# Designing a nanobody against the small subunit of nitrite reductase

The target is the small subunit of a bacterial nitrite reductase (NADH).

Target sequence: MTQALKTRENTDIQQWMTVCTVTDIFPNTGVCALVEGQQVAIFRVQTNGEDKVFALSNYDPFSKANVLSRGILGDRQGVIKVASPIYKQNFNLATGECLDDESVSVPSYPVQIVDGNVQIGV

Starting nanobody, numbered sequentially like the target: QVQLVESGGGLVQPGGSLRLSCAASRSLFSFFQGGWYRQAPGKERESVASHLVGDSTYYADSVKGRFTISRDNAKNTVYLQMNSLKPEDTAVYYCTTADWPTGRKSWGQGTQVTVSS

In silico complex, binder last:
């Protein structure tokens, strides 16, 4: 099923959906959540005891499979990224850009931690 | 395929402002990451600002607080307001969108921005 991604004017109020707690995600790994019919990969990156969360589409357009949450987190020249488990393409966790093919990106979702709850922007 | 046409570039003194526009040939409803990249001479192309899913925005650290991305969906147009311009902002600026679910990007031809005294 192909769904059009929502686009908005910058003046719209952001809506948030709670999907899990931060402790439901092992440090430096990812999980998948279903958010309004889309599989969203959510990653917990822990550096110096501080947690950051990132969210990308779980769909890998190279392998055509929903697998990015199972990827290996890492750093490439200061860019925090995930390597897809299938063909090993790397995606910038902040932007969804493929680091190995500048002609490809995946959706990046707004994500935050509020009172230990991980929330995805919808 | 969507066609993207950038405009609004030019020569400006340091501290000045420019507003770039990117007109799309059709509705951007099925596209995501409407955004701006730039490429300075001798450097790799870099992301400058993007619309993310759900109404949030990304900005490169080098432009935060100075650049603002916006869009007008009724006009199929994405904008980049650039304030407090520095010589380091000199580059060709490209508008992009990415198609869902292929992830393939469409690019404009670019518009030159030159910041010099």
């Amino acid at each position: 099923m192909t769904q059009a991604l929502k686009t908005r004017e910058n003046t719209d109020i952001q809506q948030w959906m709670t999907v899990c707690t931060v402790t439901d995600i092992f440090p430096n790994t990812g999980v998948c959540a279903l958010v309004e019919g889309q599989q969203v990969a959510i990653f917990r990156v822990q550096t110096n005891g501080e947690d950051k969360v990132f969210a990308l589409s779980n769909y890998d357009p190279f392998s055509k499979a929903n697998v990015l949450s199972r990827g290996i987190l890492g750093d490439r020249q200061g860019v925090i990224k995930v390597a897809s488990p299938i063909y090993k393409q790397n995606f910038n966790l902040a932007t969804g850009e493929c680091l190995d093919d500048e002609s490809v990106s995946v959706p990046s979702y707004p994500v935050q931690i509020v009172d230990g709850n991980v929330q995805i922007g919808v | 395929q969507v066609q993207l046409v950038e405009s609004g570039g030019g020569l400006v003194q340091p501290g000045g402002s420019l507003r770039l526009s990117c007109a799309a040939s059709r509705s951007l409803f099925s596209f995501f990451q409407g955004g701006w990249y730039r490429q300075a001479p001798g450097k790799e192309r870099e992301s400058v600002a993007s619309h993310l899913v759900g109404d949030s925005t990304y900005y490169a650290d080098s432009v935060k607080g100075r650049f603002t991305i916006s869009r007008d969906n009724a006009k199929n147009t994405v904008y980049l307001q650039m304030n407090s311009l520095k010589p380091e902002d000199t580059a060709v600026y490209y508008c992009t969108t990415a198609d869902w679910p292929t992830g393939r990007k469409s690019w404009g031809q670019g518009t030159q921005v030159t910041v010099s005294s």

All structures and outcomes here are computed, and none has been checked by experiment.

## 1. Y58E

What happens if glutamate replaces Y58 in the nanobody's CDR2? The design scores far below the start, which remains the current lead. The tyrosine rests against target T95, whereas the mutant has no reliable pose. A broad ring probably covers this spot better than a small, charged group.

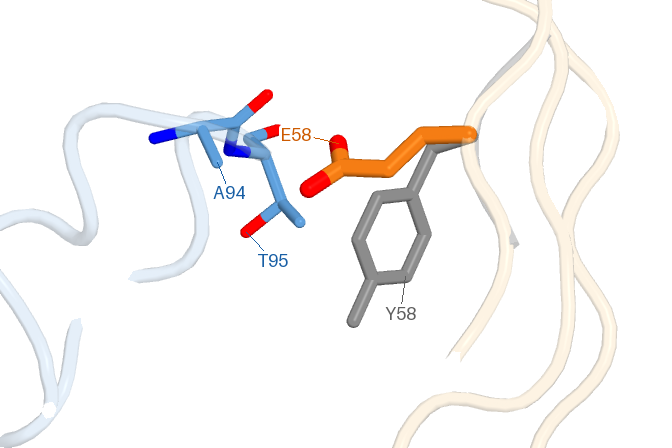
Y58E laid onto the earlier pose near target A94 and T95, with the old side chain gray, the new one orange and target residues blue. Only one of the repeated predictions is pictured each time, with dashes for its possible hydrogen bonds; a bond that most other predictions lack is treated as absent in the text.

## 2. G103H

Is there room for histidine at CDR3 position 103? G103H is a better predicted binder and becomes the current lead. Glycine offers only a backbone hydrogen bond to target S105. Histidine keeps it and packs against target Y59, P61, S105 and V106, apparently filling unused space. Elsewhere, nanobody Q33 and L52 gain contact with target E97 and T95, respectively, while the hold on target Q3 and L5 loosens.

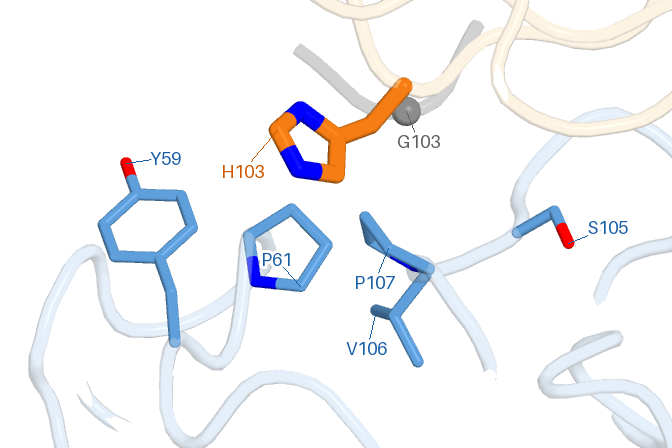
G103H with target Y59, P61 and S105 to P107.

## 3. F32Y

How much can one hydroxyl in CDR1 matter? With F32Y, predicted affinity decreases sharply. The phenylalanine lies against target S105, V106 and P107, and the tyrosine version cannot be placed with confidence. This largely nonpolar patch may leave no room for an added polar tip.

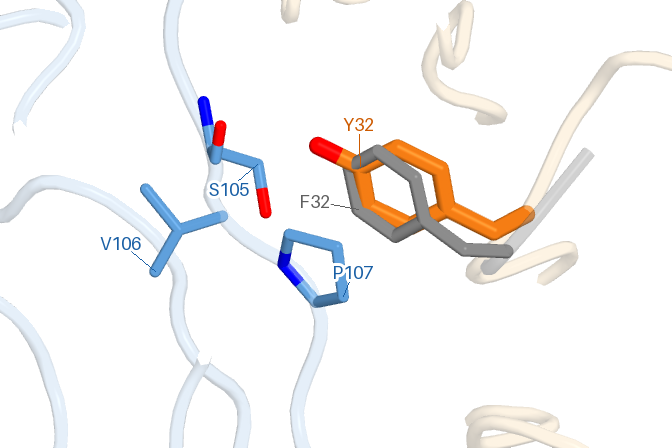
F32Y beside target S105, V106 and P107.

## 4. L52S + S56K

How does CDR2 take L52S + S56K? The pair is predicted to be strongly deleterious. In the current lead, nanobody L52 touches target T95 and nanobody S56 touches target P110; after the mutations, no dependable pose emerges. Lost hydrophobic surface or the long, charged lysine could be responsible, and this design cannot separate them.

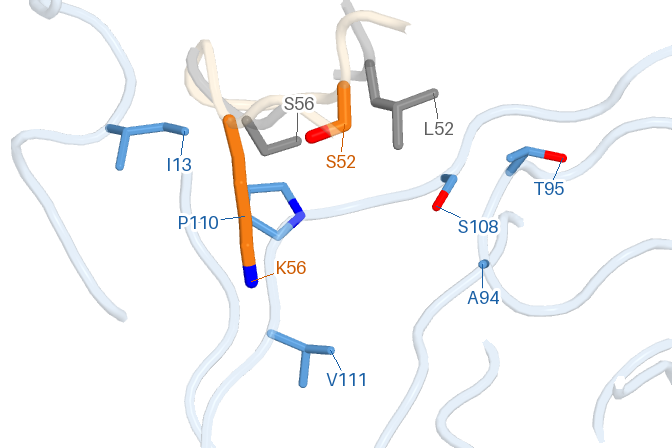
L52S + S56K laid onto the earlier pose, near target residues including T95 and P110.

## 5. D55N

What if CDR2 trades an acid for its amide? D55N is a far better predicted binder and takes over as the current lead, keeping G103H. The aspartate hydrogen-bonds to the backbone of target T11, while asparagine bonds to and packs against target D12. Removing a negative charge near that acid plausibly relieves repulsion, and the amide can donate a hydrogen bond to it.

The pose also shifts. Nanobody F29 now meets target E9, the backbone of nanobody F31 bonds to target N10, and nanobody V53 reaches target P110.

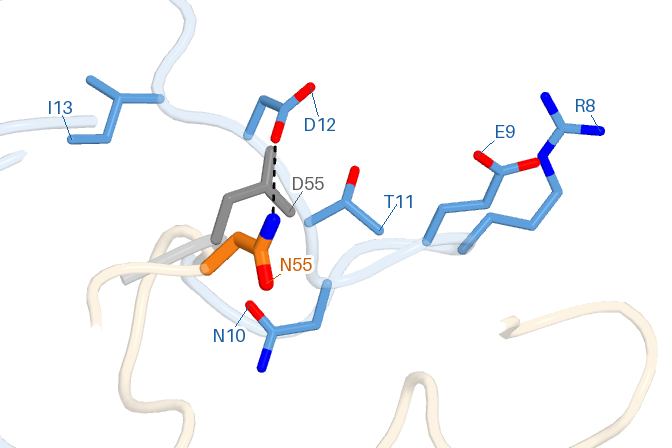
D55N beside target R8 to I13.

## 6. F31L

Can leucine stand in for F31 in CDR1? F31L scores far below the current lead. The backbone hydrogen bond to target N10 disappears, and leucine makes no lasting contact. Since leucine has the same backbone groups, the contacts alone do not explain this; perhaps the ring supports the loop's shape.

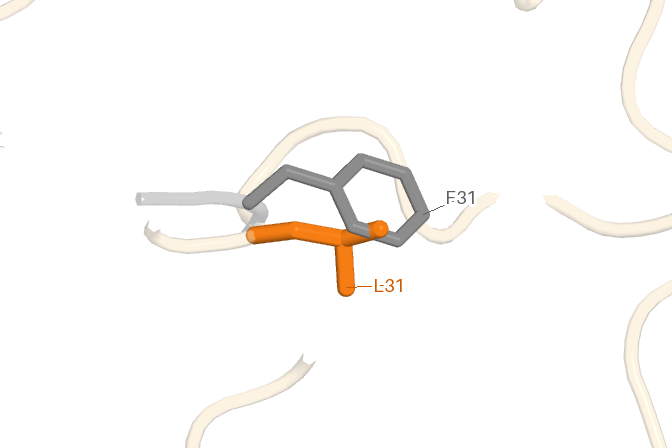
F31L, with no target residue close enough to be drawn.

## 7. K105L

What does leucine do in place of CDR3's K105? Predicted affinity decreases steeply with K105L. Leucine preserves the backbone bond to target S103 and the packing along target S103 to S105, but cannot form lysine's salt bridge with target E97. CDR1 also loses target E9 and N10. Packing alone seems unable to replace the positive charge.

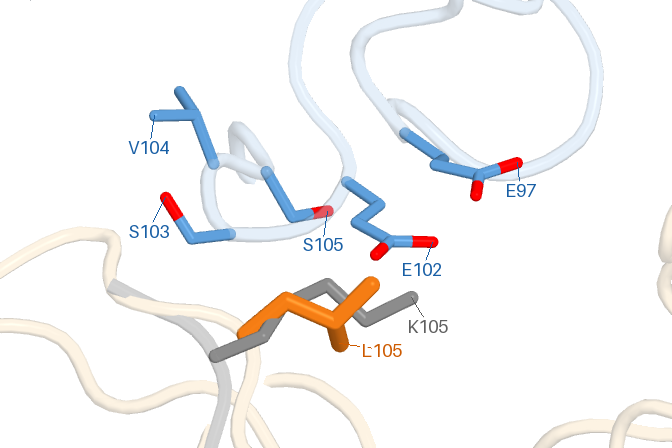
K105L with target E97 and E102 to S105.

## 8. L52M

Is methionine interchangeable with leucine in CDR2? L52M is a much poorer predicted binder. Both residues touch target T95, but nanobody F31, V53 and N55 lose their links to target N10, P110 and D12, respectively. Leucine's branched shape may hold the loops in position, which would also fit the result with serine in design 4.

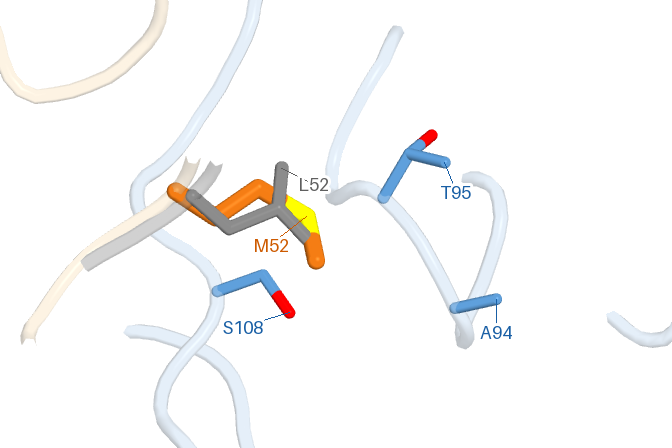
L52M near target A94, T95 and S108.

## 9. K105D

And if the charge at nanobody position 105 is reversed? K105D is predicted to be highly deleterious. No convincing pose remains, and an acid would face target E97 where lysine forms its salt bridge. Together with K105L, this suggests that the site wants a positive partner.

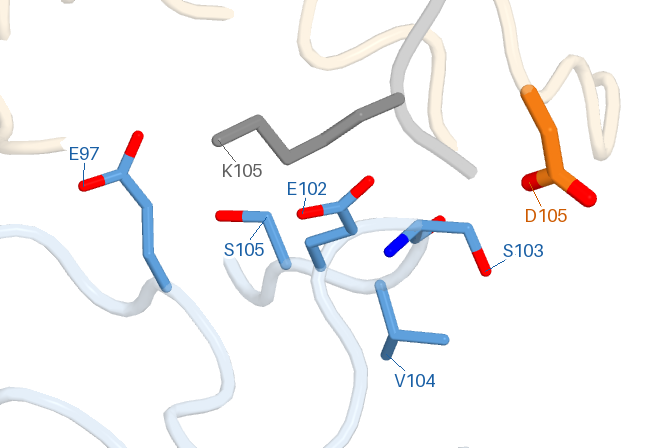
K105D laid onto the earlier pose, near target E97 and E102 to S105.

## 10. G54Y + A98P

What comes of pairing G54Y in CDR2 with A98P in CDR3? The design falls far below the current lead in predicted affinity. Nanobody G54 shares a backbone hydrogen bond with target I13, and nanobody A98 only grazes target S105; the mutant's placement is uncertain. Tyrosine could crowd one loop or proline distort the other, but neither is tested alone.

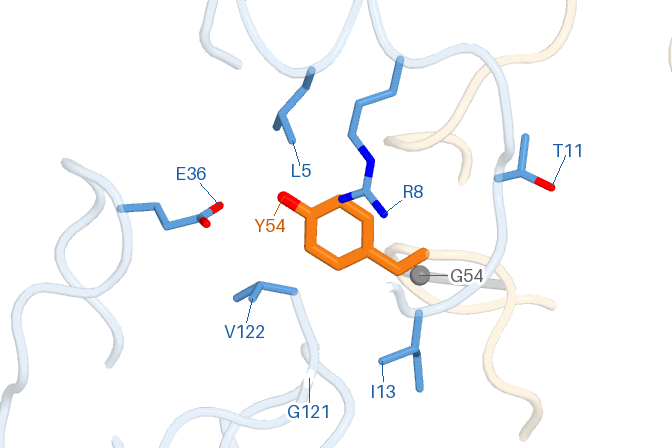
G54Y among target residues including R8, T11 and I13.

## 11. Q33E

Does swapping amide for acid suit CDR1? Q33E makes a far poorer predicted binder. Glutamate keeps glutamine's hydrogen bond to target S105 but loses the one to the backbone of target T95, probably because it lacks a donor. It also puts negative charge beside target E97, and the bonds to target N10 and D12 vanish. The chemistry is the reverse of D55N.

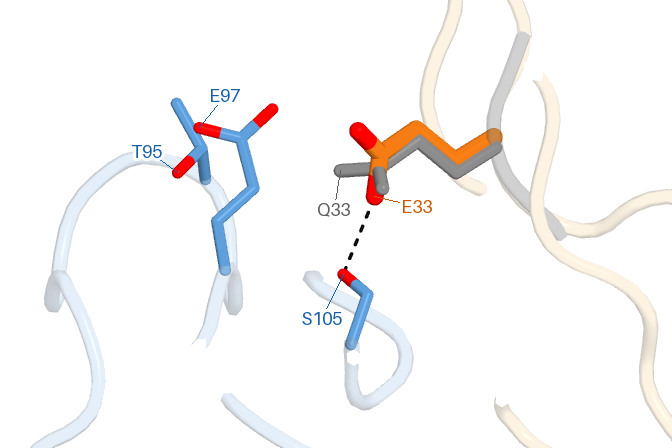
Q33E with target T95, E97 and S105.

## 12. F32H

Could histidine supply the ring at CDR1 position 32? F32H scores far below the current lead. It still packs on target S105 to P107 and even adds a hydrogen bond to the S105 backbone, yet contacts with target E9, N10 and P110 are lost elsewhere. As with tyrosine, a more polar ring seems a poor match here.

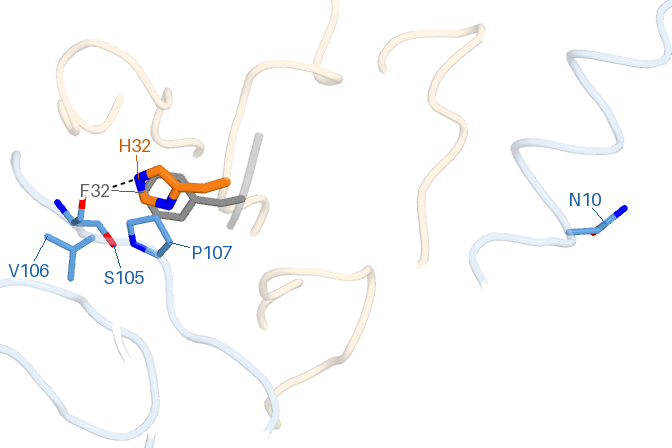
F32H with target N10 and S105 to P107.

## 13. G54Q

How does G54Q fare in CDR2? Predicted affinity decreases, though less severely than with the tyrosine and proline pair. Glycine's backbone bond to target I13 gives way to one with target Q14, and glutamine packs on target P110 and V122. Nanobody V53 meanwhile loses P110, so the new side chain may be displacing its neighbor.

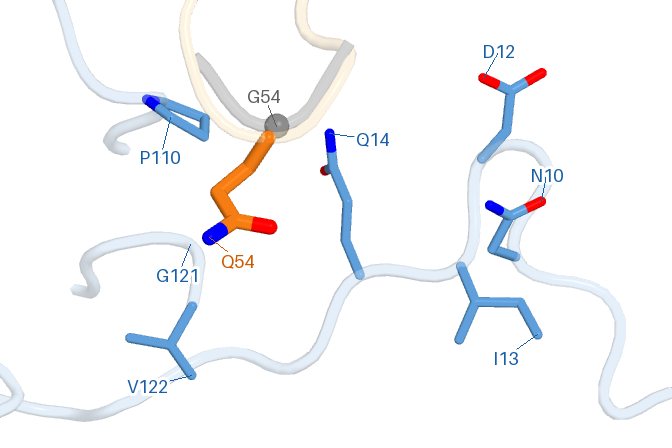
G54Q among target residues including I13, Q14, P110 and V122.

## 14. F29S + P101E

What follows from F29S in CDR1 together with P101E in CDR3? The pair is predicted to be beneficial and joins G103H and D55N in the current lead. Serine retains phenylalanine's contact with target E9 and adds a backbone hydrogen bond to target N10, which nanobody N55 now also bonds to. Position 101 stays peripheral, brushing target K6 as proline and target Q3 as glutamate. The closer hold on N10 may explain the gain, but neither mutation can be credited alone.

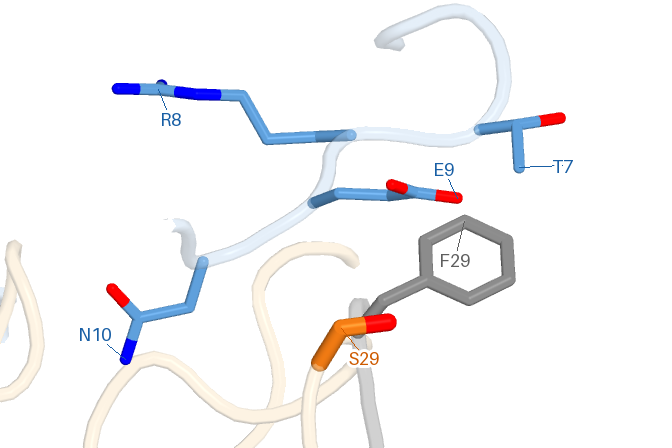
F29S beside target T7 to N10.

## 15. F32L + Y58D

Can the aromatic residues in CDR1 and CDR2 give way to F32L + Y58D? The result is a much poorer predicted binder. Nanobody F32 covers target S105 to P107, nanobody Y58 covers target A94 and T95, and without them no trustworthy pose is found. Either mutation could be responsible, given the earlier designs at both positions.

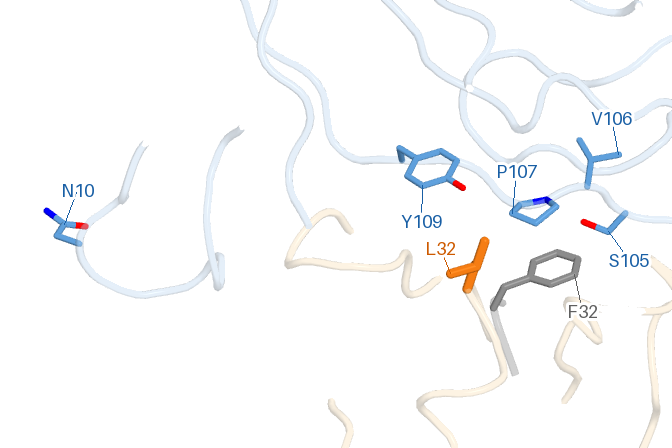
F32L with target N10, S105 to P107 and Y109.

## 16. G54P

What about proline at CDR2 position 54? G54P is predicted to be strongly deleterious. Glycine's backbone, which now bonds to target N10, is replaced by a rigid ring touching target Y109 and P110. Nanobody S29 and F31 lose N10 as well, although nanobody Q33 gains a bond to target E97. All three substitutions at 54 fit a turn that needs glycine's small size or flexibility.

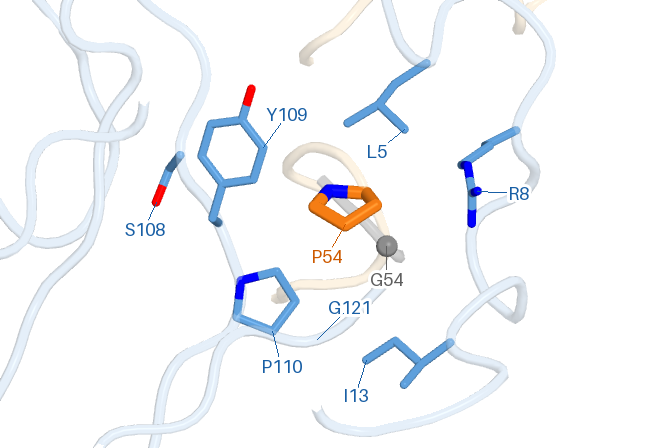
G54P among target residues including I13, Y109 and P110.

## 17. T102H

Does histidine make a difference at CDR3 position 102? T102H is predicted to be neutral, so the current lead keeps threonine. Neither side chain touches the target consistently, which probably explains the indifference. Nanobody Q33 gains a bond to target E97 and nanobody S29 stops packing on target E9, with little net effect.

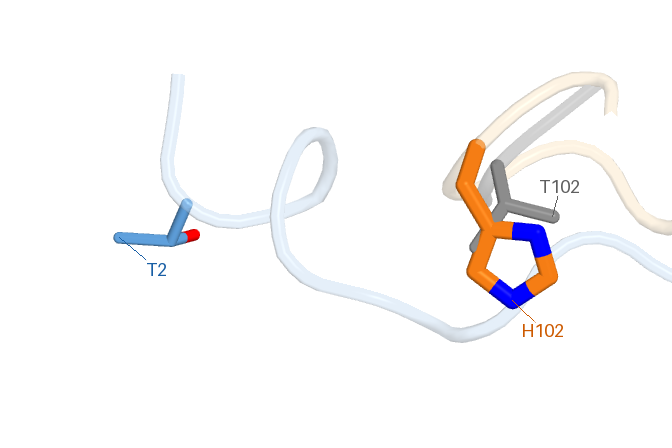
T102H near target T2.

## 18. F32H + V53G

How does F32H in CDR1 behave alongside V53G in CDR2? The design scores far below the current lead. Histidine again keeps the packing on target S105 to P107 and bonds to the S105 backbone. Valine's packing along target P107 to P110 and its backbone bond to target S108 dwindle to glancing contacts, and nanobody S29 loses target E9 and N10. Since F32H alone already causes a large predicted drop, the cost of V53G is unknown.

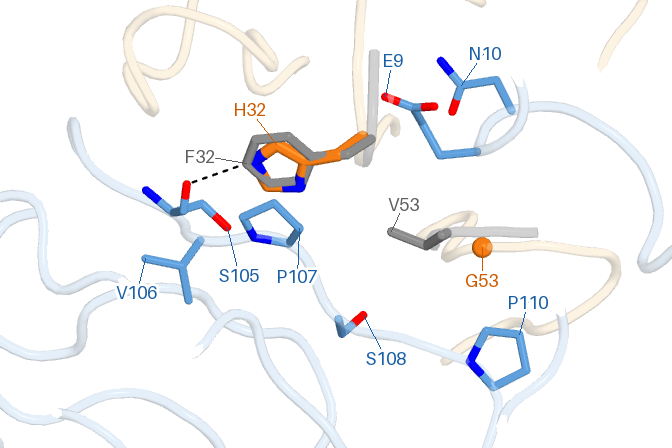
F32H + V53G with target residues including N10, S105 to S108 and P110.

## What this target wants

Design 14, carrying F29S + D55N + P101E + G103H, is the best overall. It scores far above the start and has a confidently predicted interface.

Final nanobody: QVQLVESGGGLVQPGGSLRLSCAASRSLSSFFQGGWYRQAPGKERESVASHLVGNSTYYADSVKGRFTISRDNAKNTVYLQMNSLKPEDTAVYYCTTADWETHRKSWGQGTQVTVSS

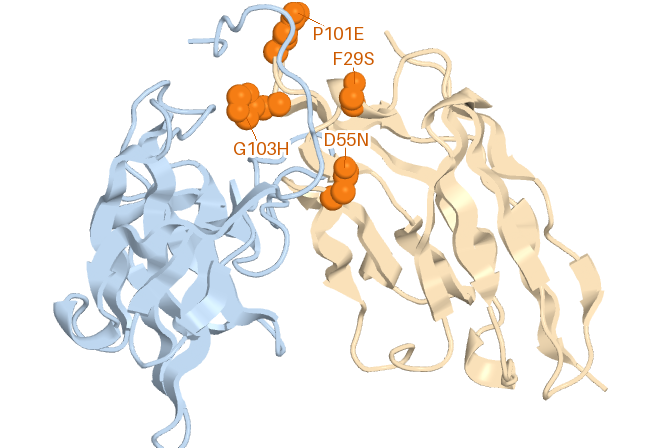
The final complex, with the target pale blue, the nanobody pale orange and side chains that differ from the start as orange spheres.

The predictions favor close packing along target S105 to P110, supplied by nanobody F32, V53, W100 and H103. Position 32 prefers phenylalanine to more polar rings, while 103 gains from a histidine that reaches target Y59 and P61. Around target A94 and T95, they favor branched leucine at nanobody position 52 and tyrosine at 58.

The target's acids call for positive or neutral polar partners: nanobody K105, Y37 and Q33 around E97, and nanobody N55 at D12. Framework R45 adds a salt bridge to target E102, though it is never varied. Target N10 gathers hydrogen bonds from nanobody N55 and the backbones of S29, F31, L52 and G54, and the models favor keeping F31 and G54, probably for loop shape.

The changes to avoid, on these predictions, are acids at nanobody positions 33, 55, 58 and 105, a side chain at 54, and new contacts gained at the expense of the bonds to target N10.